Shaping an antibody to a Faecalibacterium SAM-like domain

The target is a phage integrase SAM-like domain-containing protein from Faecalibacterium, and the sequence used here may be just one domain of it. The binder is an antibody Fv, with a heavy chain (HC) and a light chain (LC).

Target sequence: MRNRDLRPAARPNPTIQQAFERFQKYNRLKNLSQGSLDFYAAKGRSFFRFLGDTEQPIHTITEETVEDYIFYMKDQKLHDTTINTNLRMVRAFCTGVWKKAIWKSIRSD

Starting antibody: VH: EVQLVESGGGLVQPGGSLRLSCAASGFTFSDDWITWVRQAPGKGLEWVSVIDEDGNTYYADSVKGRFTISRHNSKNTLFLQMNSLRAEDTAVYYCARVQGGYAMDVWGQGTTVTVSS VL: DIQMTQSPSSLSASVGDRVTITCRASQSVYKFLNWYQQKPGKAPKLLIFAASKLETGAPSRFSGSGSGTDFTLTISSLQPEDFATYYCQQSYKPTSPTFGQGTKLEIK

Predicted structure:
């Protein structure tokens, strides 16, 4: 997949951190268990450790960013279970952002 | 407020054992990477060990097989079990939280371990 | 292990001076380079993470730059409270991070 601009054309430019907070609200609205919400919170922090600066606009996350994170994790001595669970969160978060599902559910509030 | 407080340091003979504790407050401890870093007198910083959010553990070569990192998430406490201690293990031991860029953003004040006859 | 080499090992400077400390990695660490300040008898304190990002609460006179193998920490106008030892640290291998040997900064 190629890089894509995730920013909605007519929306405020949310930060990565703000987008993740909205992702978690979306998950709560879908009635995900507390265990699932805690999982996403922990793995979100892991992705943020990789990104470094989460006050940047969400559109700075592209498919290349996700590919770089995958490559980074494979290049490390990280345990396979950590890699796989990190990937599961990243895929869920990025899918929600790219399809704008996170913004729709949170904005109506 | 995020805080880390180490304890359990002391004087021990070579070949002895000691267990360090690191008490965390002000954040969700169970899902963070937490690390031990040591500093010998008059020397620089040396990474010792880290535990990730899934409980996987990693060690510096200098301590592998002798030190064990663990945590009790329900008590917000990190441990470092140190066995077969050597004179070169003499240091101030810090615990630290690992965050953005995998940097160590919050440090405790340290606990001193002295290994001597 | 990735070796981190700081330069200089020590320096003296006057209040108001611009100070530059360098850090070289034995292989690329991309932007995974962090800077810490340590005052005598105290724990280290994070100043810069991800090569150039200023930690919350760190003074704006501190800046970091570089990527790959060569990095710099700059203090734009040295203050008396900046007397300390500064360490770089690679986190590209977060399960085997390594520190530079430190740079002792003395205020004249």
């Amino acid at each position: 997949m190629r890089n894509r601009d995730l920013r909605p054309a007519a929306r405020p430019n949310p930060t990565i951190q703000q987008a993740f907070e909205r992702f978690q609200k979306y998950n709560r609205l879908k009635n995900l268990s507390q265990g699932s919400l805690d999982f996403y919170a922990a793995k979100g922090r892991s992705f943020f450790r990789f990104l470094g600066d989460t006050e940047q606009p969400i559109h700075t996350i592209t498919e290349e960013t996700v590919e770089d994170y995958i490559f980074y994790m494979k290049d490390q001595k990280l345990h396979d279970t950590t890699i796989n669970t990190n990937l599961r969160m990243v895929r869920a978060f990025c899918t929600g952002v790219w399809k704008k599902a996170i913004w729709k559910s949170i904005r109506s509030d | 407020e995020v805080q880390l407080v180490e304890s359990g340091g002391g004087l021990v003979q070579p070949g002895g054992s000691l267990r360090l504790s690191c008490a965390a407050s002000g954040f969700t401890f169970s899902d963070d990477w937490i690390t031990w870093v040591r500093q010998a007198p008059g020397k620089g910083l040396e990474w010792v060990s880290v535990i990730d959010e899934d409980g996987n553990t990693y060690y510096a070569d200098s301590v592998k097989g002798r030190f064990t990192i663990s945590r009790h998430n329900s008590k917000n406490t990190l441990f470092l079990q140190m066995n077969s201690l050597r004179a070169e293990d003499t240091a101030v031991y810090y615990c630290a939280r690992v965050q953005g860029g995998y940097a160590m953003d919050v440090w405790g004040q340290g606990t001193t371990v002295t290994v001597s006859s | 292990d990735i070796q981190m080499t700081q330069s200089p090992s020590s320096l003296s400077a006057s209040v108001g001076d611009r100070v530059t400390i360098t850090c070289r990695a034995s292989q690329s660490v991309y932007k995974f380079l962090n800077w810490y300040q340590q005052k005598p008898g105290k724990a280290p304190k994070l100043l810069i993470f991800a090569a150039s990002k200023l930690e919350t609460g760190a003074p704006s006179r501190f800046s970091g730059s570089g990527s790959g193998t060569d990095f710099t920490l700059t203090i734009s106008s040295l203050q008396p409270e900046d007397f300390a030892t500064y360490y770089c640290q690679q986190s590209y291998k977060p399960t085997s991070p390594t520190f530079g040997q430190g740079t002792k900064l003395e205020i004249k």

The site spans a helical stretch carrying Arg45, Ser46, Phe48, Arg49, Phe50 and Leu51, the loop from Gly52 to Glu55, and a second helical stretch with Phe71, Tyr72, Asp75 and Gln76. Antibody residues are always marked HC or LC, and unmarked residues belong to the target. Numbering runs sequentially along each chain, without an antibody numbering scheme.

Nothing here is measured in a lab: every structure is computed, and every effect is judged from a predicted interface. Each candidate carries one or two swaps and is compared with the parent, the best design up to that point.

1. The first candidate combines HC p.Gly101Ser and LC p.Phe32Ile. HC Gly101, in CDR-H3, makes a backbone-to-backbone hydrogen bond with Arg49, while LC Phe32, in CDR-L1, rests against Phe50 and Tyr72. The predicted interaction loses a great deal of strength, so the parent stays. No reliable complex emerges, which leaves no new contacts to inspect and no way to divide the blame.

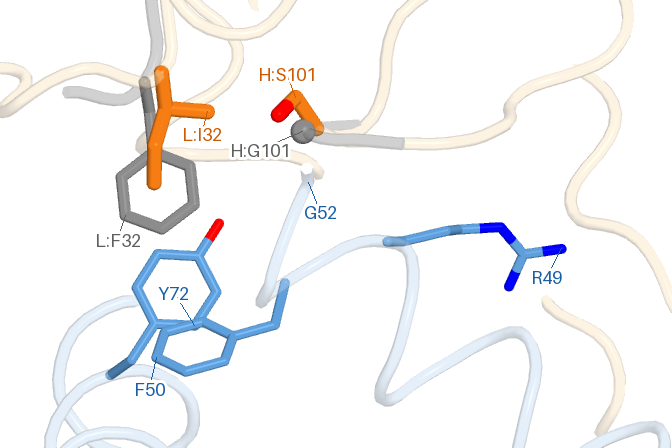
HC p.Gly101Ser and LC p.Phe32Ile near Arg49, Phe50 and Tyr72, with old side chains in gray, new ones in orange and target residues in blue. Throughout, dashed lines are the polar contacts of just the one model drawn; the text follows the consensus of the predictions, so the two can differ.

2. Next is LC p.Lys93Arg, in CDR-L3. The lysine forms a salt bridge with Asp75 and a hydrogen bond to its backbone. The candidate is predicted to hold the target about as firmly as the parent, and the swap is not kept. Arginine reproduces these contacts, suggesting that either long, positive side chain can serve here.

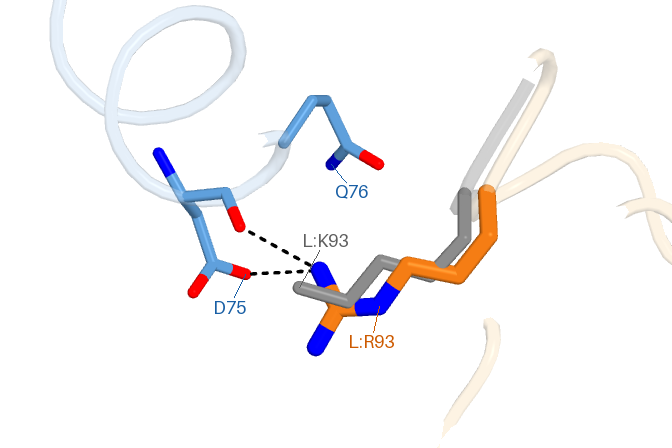
LC p.Lys93Arg beside Asp75 and Gln76.

3. HC p.Gly100Leu adds a side chain in CDR-H3, where the glycine only grazes Phe48, Arg49 and Gly52. Modelled binding is far stronger, and this candidate becomes the parent. The leucine settles against Phe48 and Gly52, although HC Tyr102 gives up its contact with Phe50. The gain probably comes from burying a hydrophobic surface that glycine leaves largely uncovered.

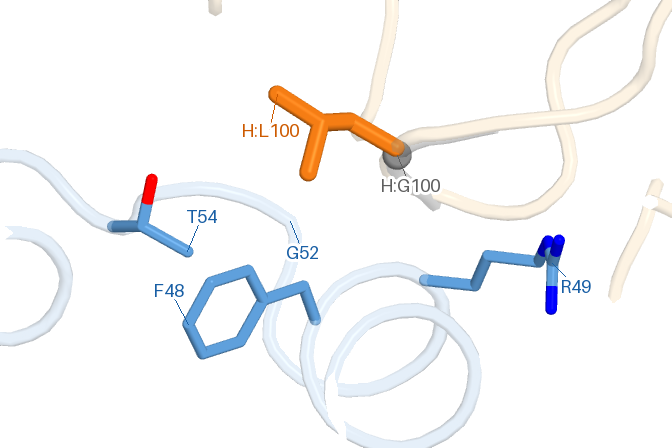
HC p.Gly100Leu with Phe48, Arg49, Gly52 and Thr54.

4. HC p.Leu100Thr comes paired with LC p.Tyr92His. The leucine covers Phe48 and Gly52. The tyrosine, in CDR-L3, lies against Tyr72 and hydrogen-bonds to Asp75, while its backbone bonds to Tyr72 and Gln76. The predicted consequence is a large loss, and the parent stands. The model cannot place this candidate with confidence. Both replacements are smaller and more polar, so either could weaken the packing.

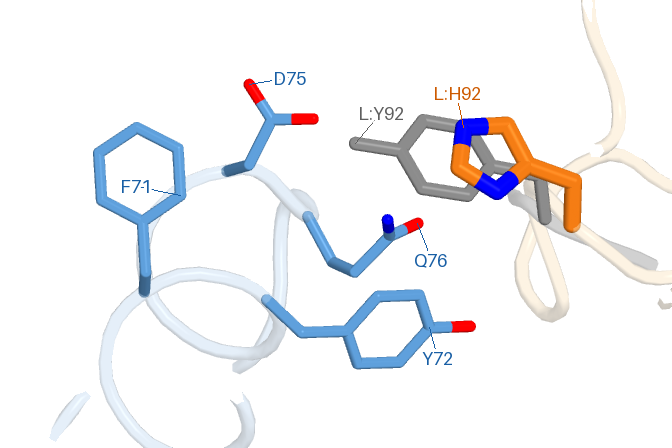
LC p.Tyr92His among Phe71, Tyr72, Asp75 and Gln76.

5. HC p.Gly101Arg replaces the glycine whose backbone pairs with that of Arg49. The model expects binding to fall sharply, and the swap is dropped. There is no trustworthy structure to examine. Glycine takes little space and allows unusual backbone angles, so a long, charged side chain may disturb how this loop sits on the target.

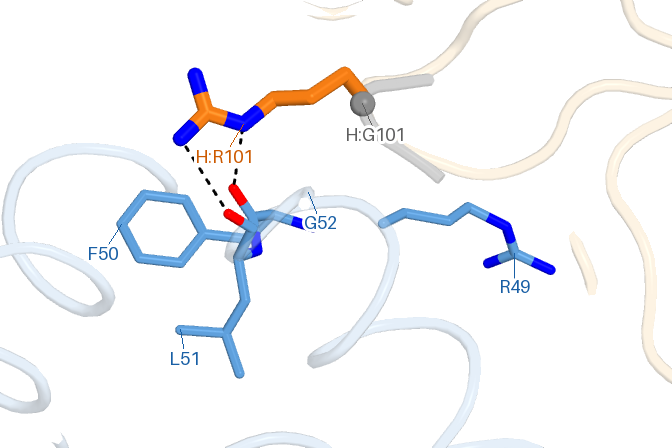
HC p.Gly101Arg near Arg49, Phe50, Leu51 and Gly52.

6. LC p.Phe32Ile now appears alone, removing the ring that touches Phe50 and Tyr72. Binding is expected to decrease greatly, so the parent is retained. The predicted placement is again uncertain. Isoleucine is hydrophobic too, which suggests that these target rings need the reach and flat face of phenylalanine. This swap could account for the first candidate's result, leaving the effect of its serine unknown.

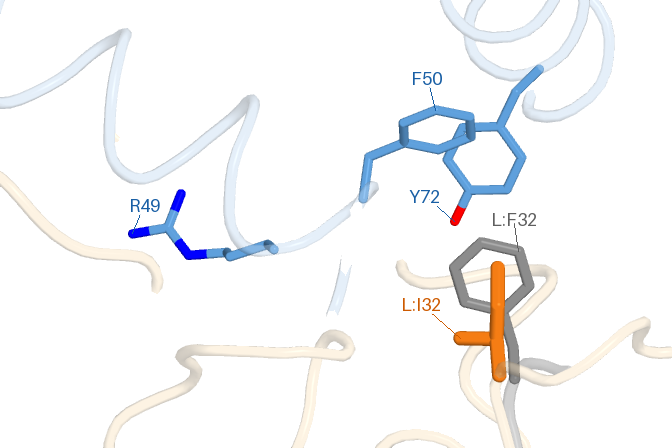
LC p.Phe32Ile with Arg49, Phe50 and Tyr72.

7. HC p.Gly101Tyr and LC p.Tyr92Ile alter the backbone partner of Arg49 and the residue that engages Tyr72, Asp75 and Gln76. The modelled interaction is much weaker than the parent's, and neither swap survives. No convincing complex forms. A bulky ring may crowd CDR-H3, and isoleucine has no polar group to offer Asp75, but the effects cannot be separated.

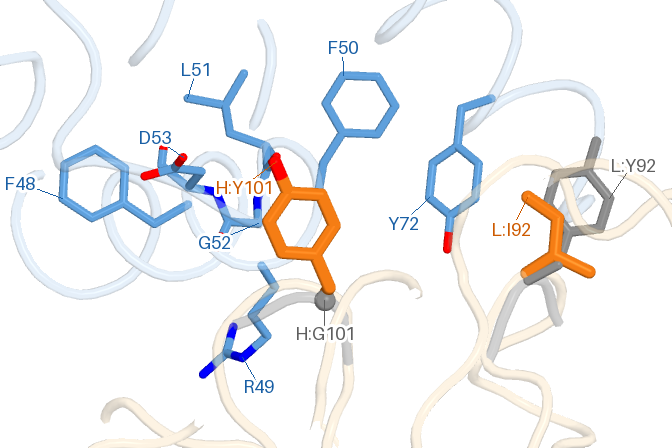
LC p.Tyr92Ile and HC p.Gly101Tyr, laid onto the earlier design's pose, with the Phe48 to Asp53 stretch and Tyr72.

8. HC p.Asp31Glu joins HC p.Gly101Arg. In this parent the aspartate, in CDR-H1, touches Ala42, and the glycine bonds to the Arg49 backbone. The candidate is predicted to hold the target far less firmly and is set aside. Yet HC Glu31 makes a salt bridge with Arg45, and HC Arg101 keeps the backbone bond while reaching Phe50, Leu51 and Gly52. Elsewhere, HC Val98 loses its hydrogen bond to Arg49, HC Glu53 trades Ser46 for Arg49, and HC Arg97 comes close to the like-charged Arg45. These shifts may offset the new contacts, and the arginine swap already fares badly alone.

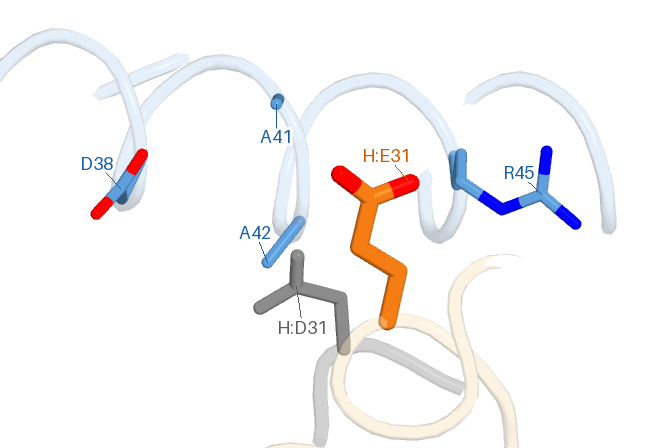
HC p.Asp31Glu beside Asp38, Ala41, Ala42 and Arg45.

9. HC p.Leu100Ile exchanges the leucine on Phe48 and Gly52 for its isomer. Predicted binding is far weaker, and leucine stays. Isoleucine still touches Gly52 but loses Phe48, and a new backbone hydrogen bond from HC Asp31 to Arg49 does not compensate. Shape seems to matter: leucine branches farther from the backbone, which may be what lets it reach the ring.

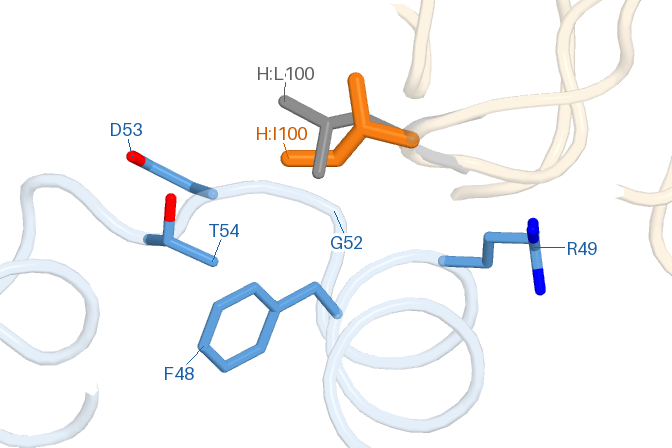
HC p.Leu100Ile with Phe48, Arg49, Gly52, Asp53 and Thr54.

10. This candidate carries HC p.Tyr102Lys and LC p.Tyr30Glu. The HC tyrosine sits against Arg49 and Tyr72, while the LC tyrosine just brushes Phe71. The computed result is a large loss, leaving the parent in place. The complex is too uncertain to read. Putting a positive charge beside Arg49 in place of a ring is a plausible cause, though the glutamate may contribute.

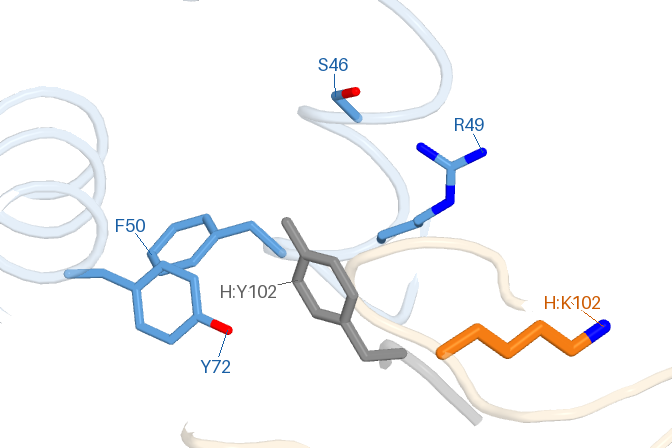
HC p.Tyr102Lys, laid onto the earlier design's pose, near Ser46, Arg49, Phe50 and Tyr72.

11. HC p.Asp31Tyr and HC p.Leu100Glu change the residue on Ala42 and the one on Phe48 and Gly52. The model expects a steep fall in binding, and both are discarded. The tyrosine hydrogen-bonds to Asp38 and spreads over Ala41, Ala42 and Arg45, while HC Glu53 gains a salt bridge with Arg49. HC Glu100, however, keeps only Gly52. As with isoleucine, losing Phe48 is a likely cost, although this pair cannot prove it.

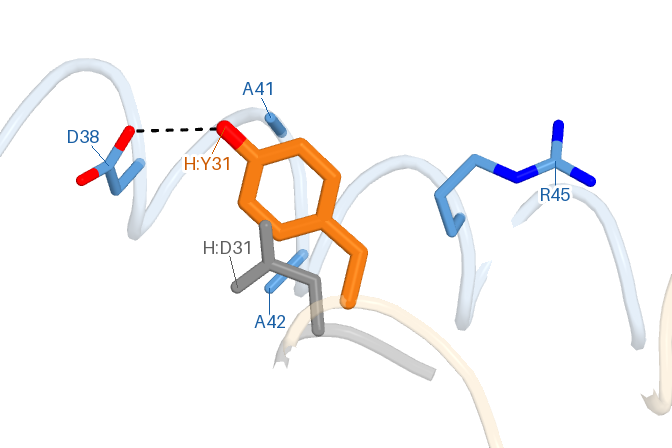
HC p.Asp31Tyr beside Asp38, Ala41, Ala42 and Arg45.

12. HC p.Asp32Met is combined with HC p.Tyr58Leu. The aspartate lies against Arg45 and forms salt bridges with it and Arg49, while the tyrosine has only a glancing contact with His79. Binding is expected to decrease greatly, so the parent continues. Methionine still touches Arg45 but cannot pair with its charge, HC Leu58 merely skims Lys77, and HC Tyr102 regains Phe50. Taking an acid away from the arginines with nothing to replace it is the likelier problem.

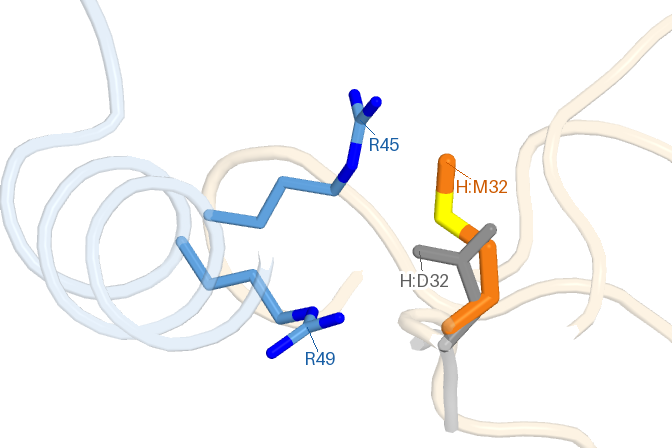
HC p.Asp32Met with Arg45 and Arg49.

13. HC p.Glu53Asp arrives with HC p.Gln99Arg. The glutamate, in CDR-H2, forms a salt bridge with Lys43 and a hydrogen bond with Ser46, and the glutamine lightly touches Arg45 and Arg49. The predicted interaction gains strength, and the new parent carries both swaps. HC Asp53 now bridges to Arg45 and Arg49 as HC Asp32 lets go of them. HC Asp54 loses its salt bridge with Lys43, and the HC Asp31 backbone gains a bond to Arg49. Since HC Arg99 only grazes Arg49, the rearranged charge pairing looks like the explanation, but neither swap is tested alone.

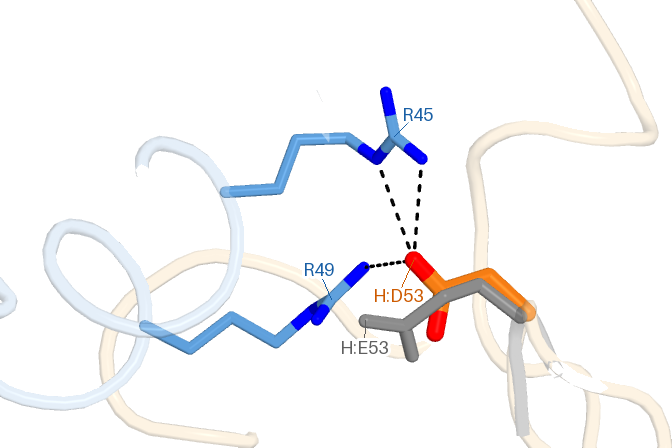
HC p.Glu53Asp with Arg45 and Arg49, the old binder laid onto the new pose.

14. Next come HC p.Asp31Phe and LC p.Tyr92Leu. The aspartate now has a salt bridge with Arg45 and backbone hydrogen bonds to Arg45 and Arg49. The tyrosine contacts Tyr72, Asp75 and Gln76. The modelled hold on the target is much looser, and the parent remains. No dependable structure results. Each swap removes a polar group that bonds to the target, so either may be responsible.

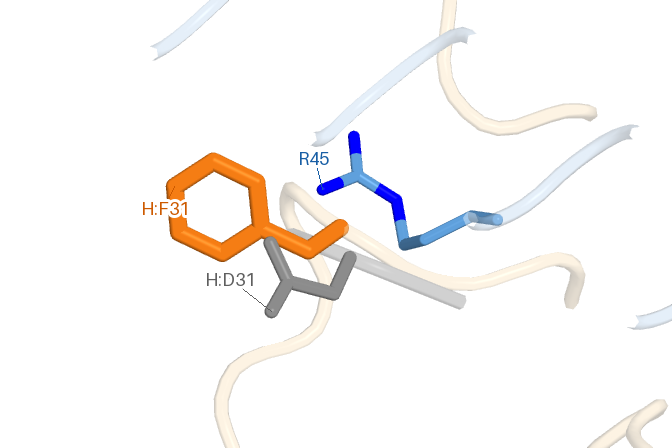
HC p.Asp31Phe, laid onto the earlier design's pose, next to Arg45.

15. LC p.Lys53Tyr accompanies LC p.Pro94Met. The lysine, in CDR-L2, forms a salt bridge with the target's Asp53, and the proline makes faint contact with Tyr72 and Gln76. The candidate is predicted to bind far less strongly and is not kept. The tyrosine touches Asp53 without pairing with its charge. Methionine fits closely against Tyr72 and Gln76, and both it and LC Tyr92 add backbone hydrogen bonds. The lost salt bridge, or the loss of proline's rigidity, may outweigh these additions.

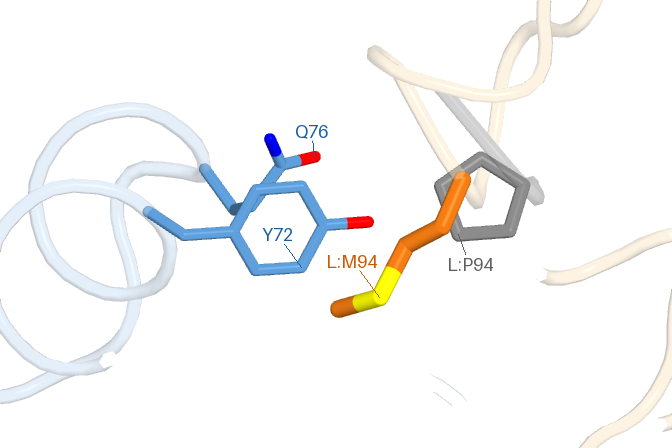
LC p.Pro94Met beside Tyr72 and Gln76.

16. HC p.Asp31Asn and LC p.Tyr92Arg replace the acid paired with Arg45 and the ring that lies on Tyr72 and bonds to Asp75. The predicted effect is a large loss, so the parent is unchanged. Asparagine keeps the backbone bonds but offers Arg45 a hydrogen bond in place of the salt bridge. LC Arg92 still touches Tyr72 and bridges to Asp75, while LC Lys93 loses its bond to the Asp75 backbone. Much of the interface survives, and the contacts do not clearly explain so large a drop.

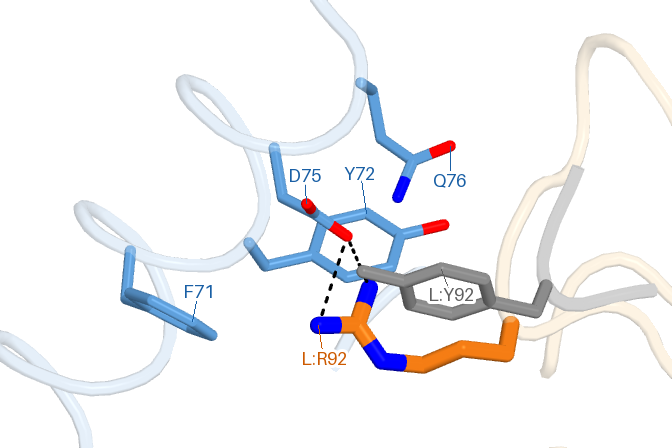
LC p.Tyr92Arg among Phe71, Tyr72, Asp75 and Gln76.

17. HC p.Asp32Glu is paired with LC p.Lys31His. The aspartate by now only brushes Arg49, and the lysine hydrogen-bonds to the backbone of Phe50 and Leu51. The model expects binding to rise, and both swaps pass into the new parent. The glutamate forms a salt bridge with Arg49, the histidine keeps the bond to Phe50 but not Leu51, and HC Asp53 releases Arg45. The longer acid's reach may explain the gain, though histidine's share is unknown.

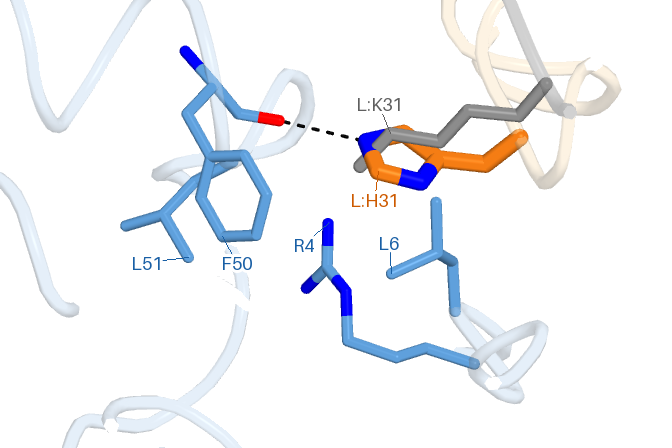
LC p.Lys31His near Arg4, Leu6, Phe50 and Leu51.

18. HC p.Gly101Val and HC p.Tyr102Lys change neighbors in CDR-H3, one bonded to the Arg49 backbone and the other resting on Arg49 and Tyr72. Binding is expected to decrease sharply, and the parent is kept. The model finds no credible placement. Valine may constrain the loop and lysine may repel Arg49, consistent with earlier candidates at these positions.

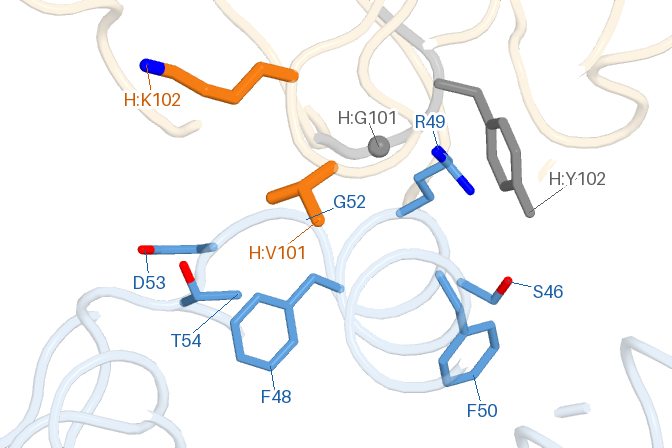
HC p.Gly101Val and HC p.Tyr102Lys, laid onto the earlier design's pose, near Phe48, Arg49, Phe50 and Gly52.

The best design overall is candidate 17, which carries HC p.Asp32Glu, HC p.Glu53Asp, HC p.Gln99Arg, HC p.Gly100Leu and LC p.Lys31His. It has a confidently modelled interface and is predicted to bind far better than the starting antibody.

Final antibody: VH: EVQLVESGGGLVQPGGSLRLSCAASGFTFSDEWITWVRQAPGKGLEWVSVIDDDGNTYYADSVKGRFTISRHNSKNTLFLQMNSLRAEDTAVYYCARVRLGYAMDVWGQGTTVTVSS VL: DIQMTQSPSSLSASVGDRVTITCRASQSVYHFLNWYQQKPGKAPKLLIFAASKLETGAPSRFSGSGSGTDFTLTISSLQPEDFATYYCQQSYKPTSPTFGQGTKLEIK

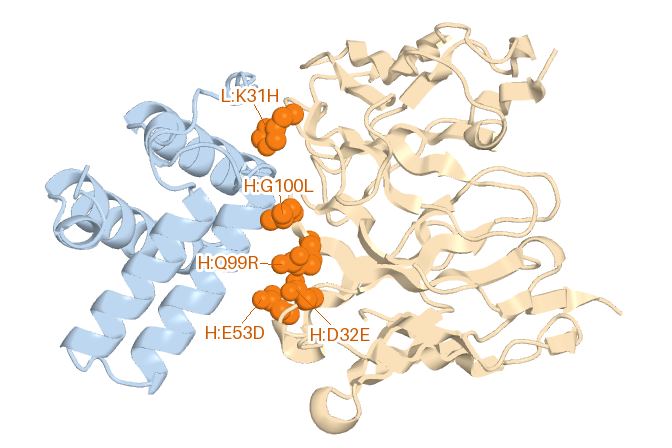
The whole final complex, with the target in pale blue, the binder in pale orange and side chains that differ from the start as orange spheres.

So what does this target want? The predictions favor acids facing its arginines: HC Asp31 at Arg45, and HC Glu32 and HC Asp53 at Arg49, with HC Trp33 and HC Tyr102 lying against Arg49 too. They favor positive charge opposite its acids, with LC Lys53 at Asp53 and Glu55, and lysine or arginine at LC position 93 for Asp75.

The clearest preferences, each backed by a single swap, are leucine at HC position 100 to cover Phe48 and Gly52, glycine at HC position 101 against the Arg49 backbone, and phenylalanine at LC position 32 against Phe50 and Tyr72. Keeping HC Tyr102 and LC Tyr92 on Tyr72 also looks favorable, although both were changed only alongside other swaps.

The predictions argue against adding bulk at HC position 101, replacing those aromatic rings, losing the contact with Phe48, or neutralizing a charged partner of the target. Extra contacts alone are a poor guide, since several candidates gain them and are still predicted to bind far more weakly.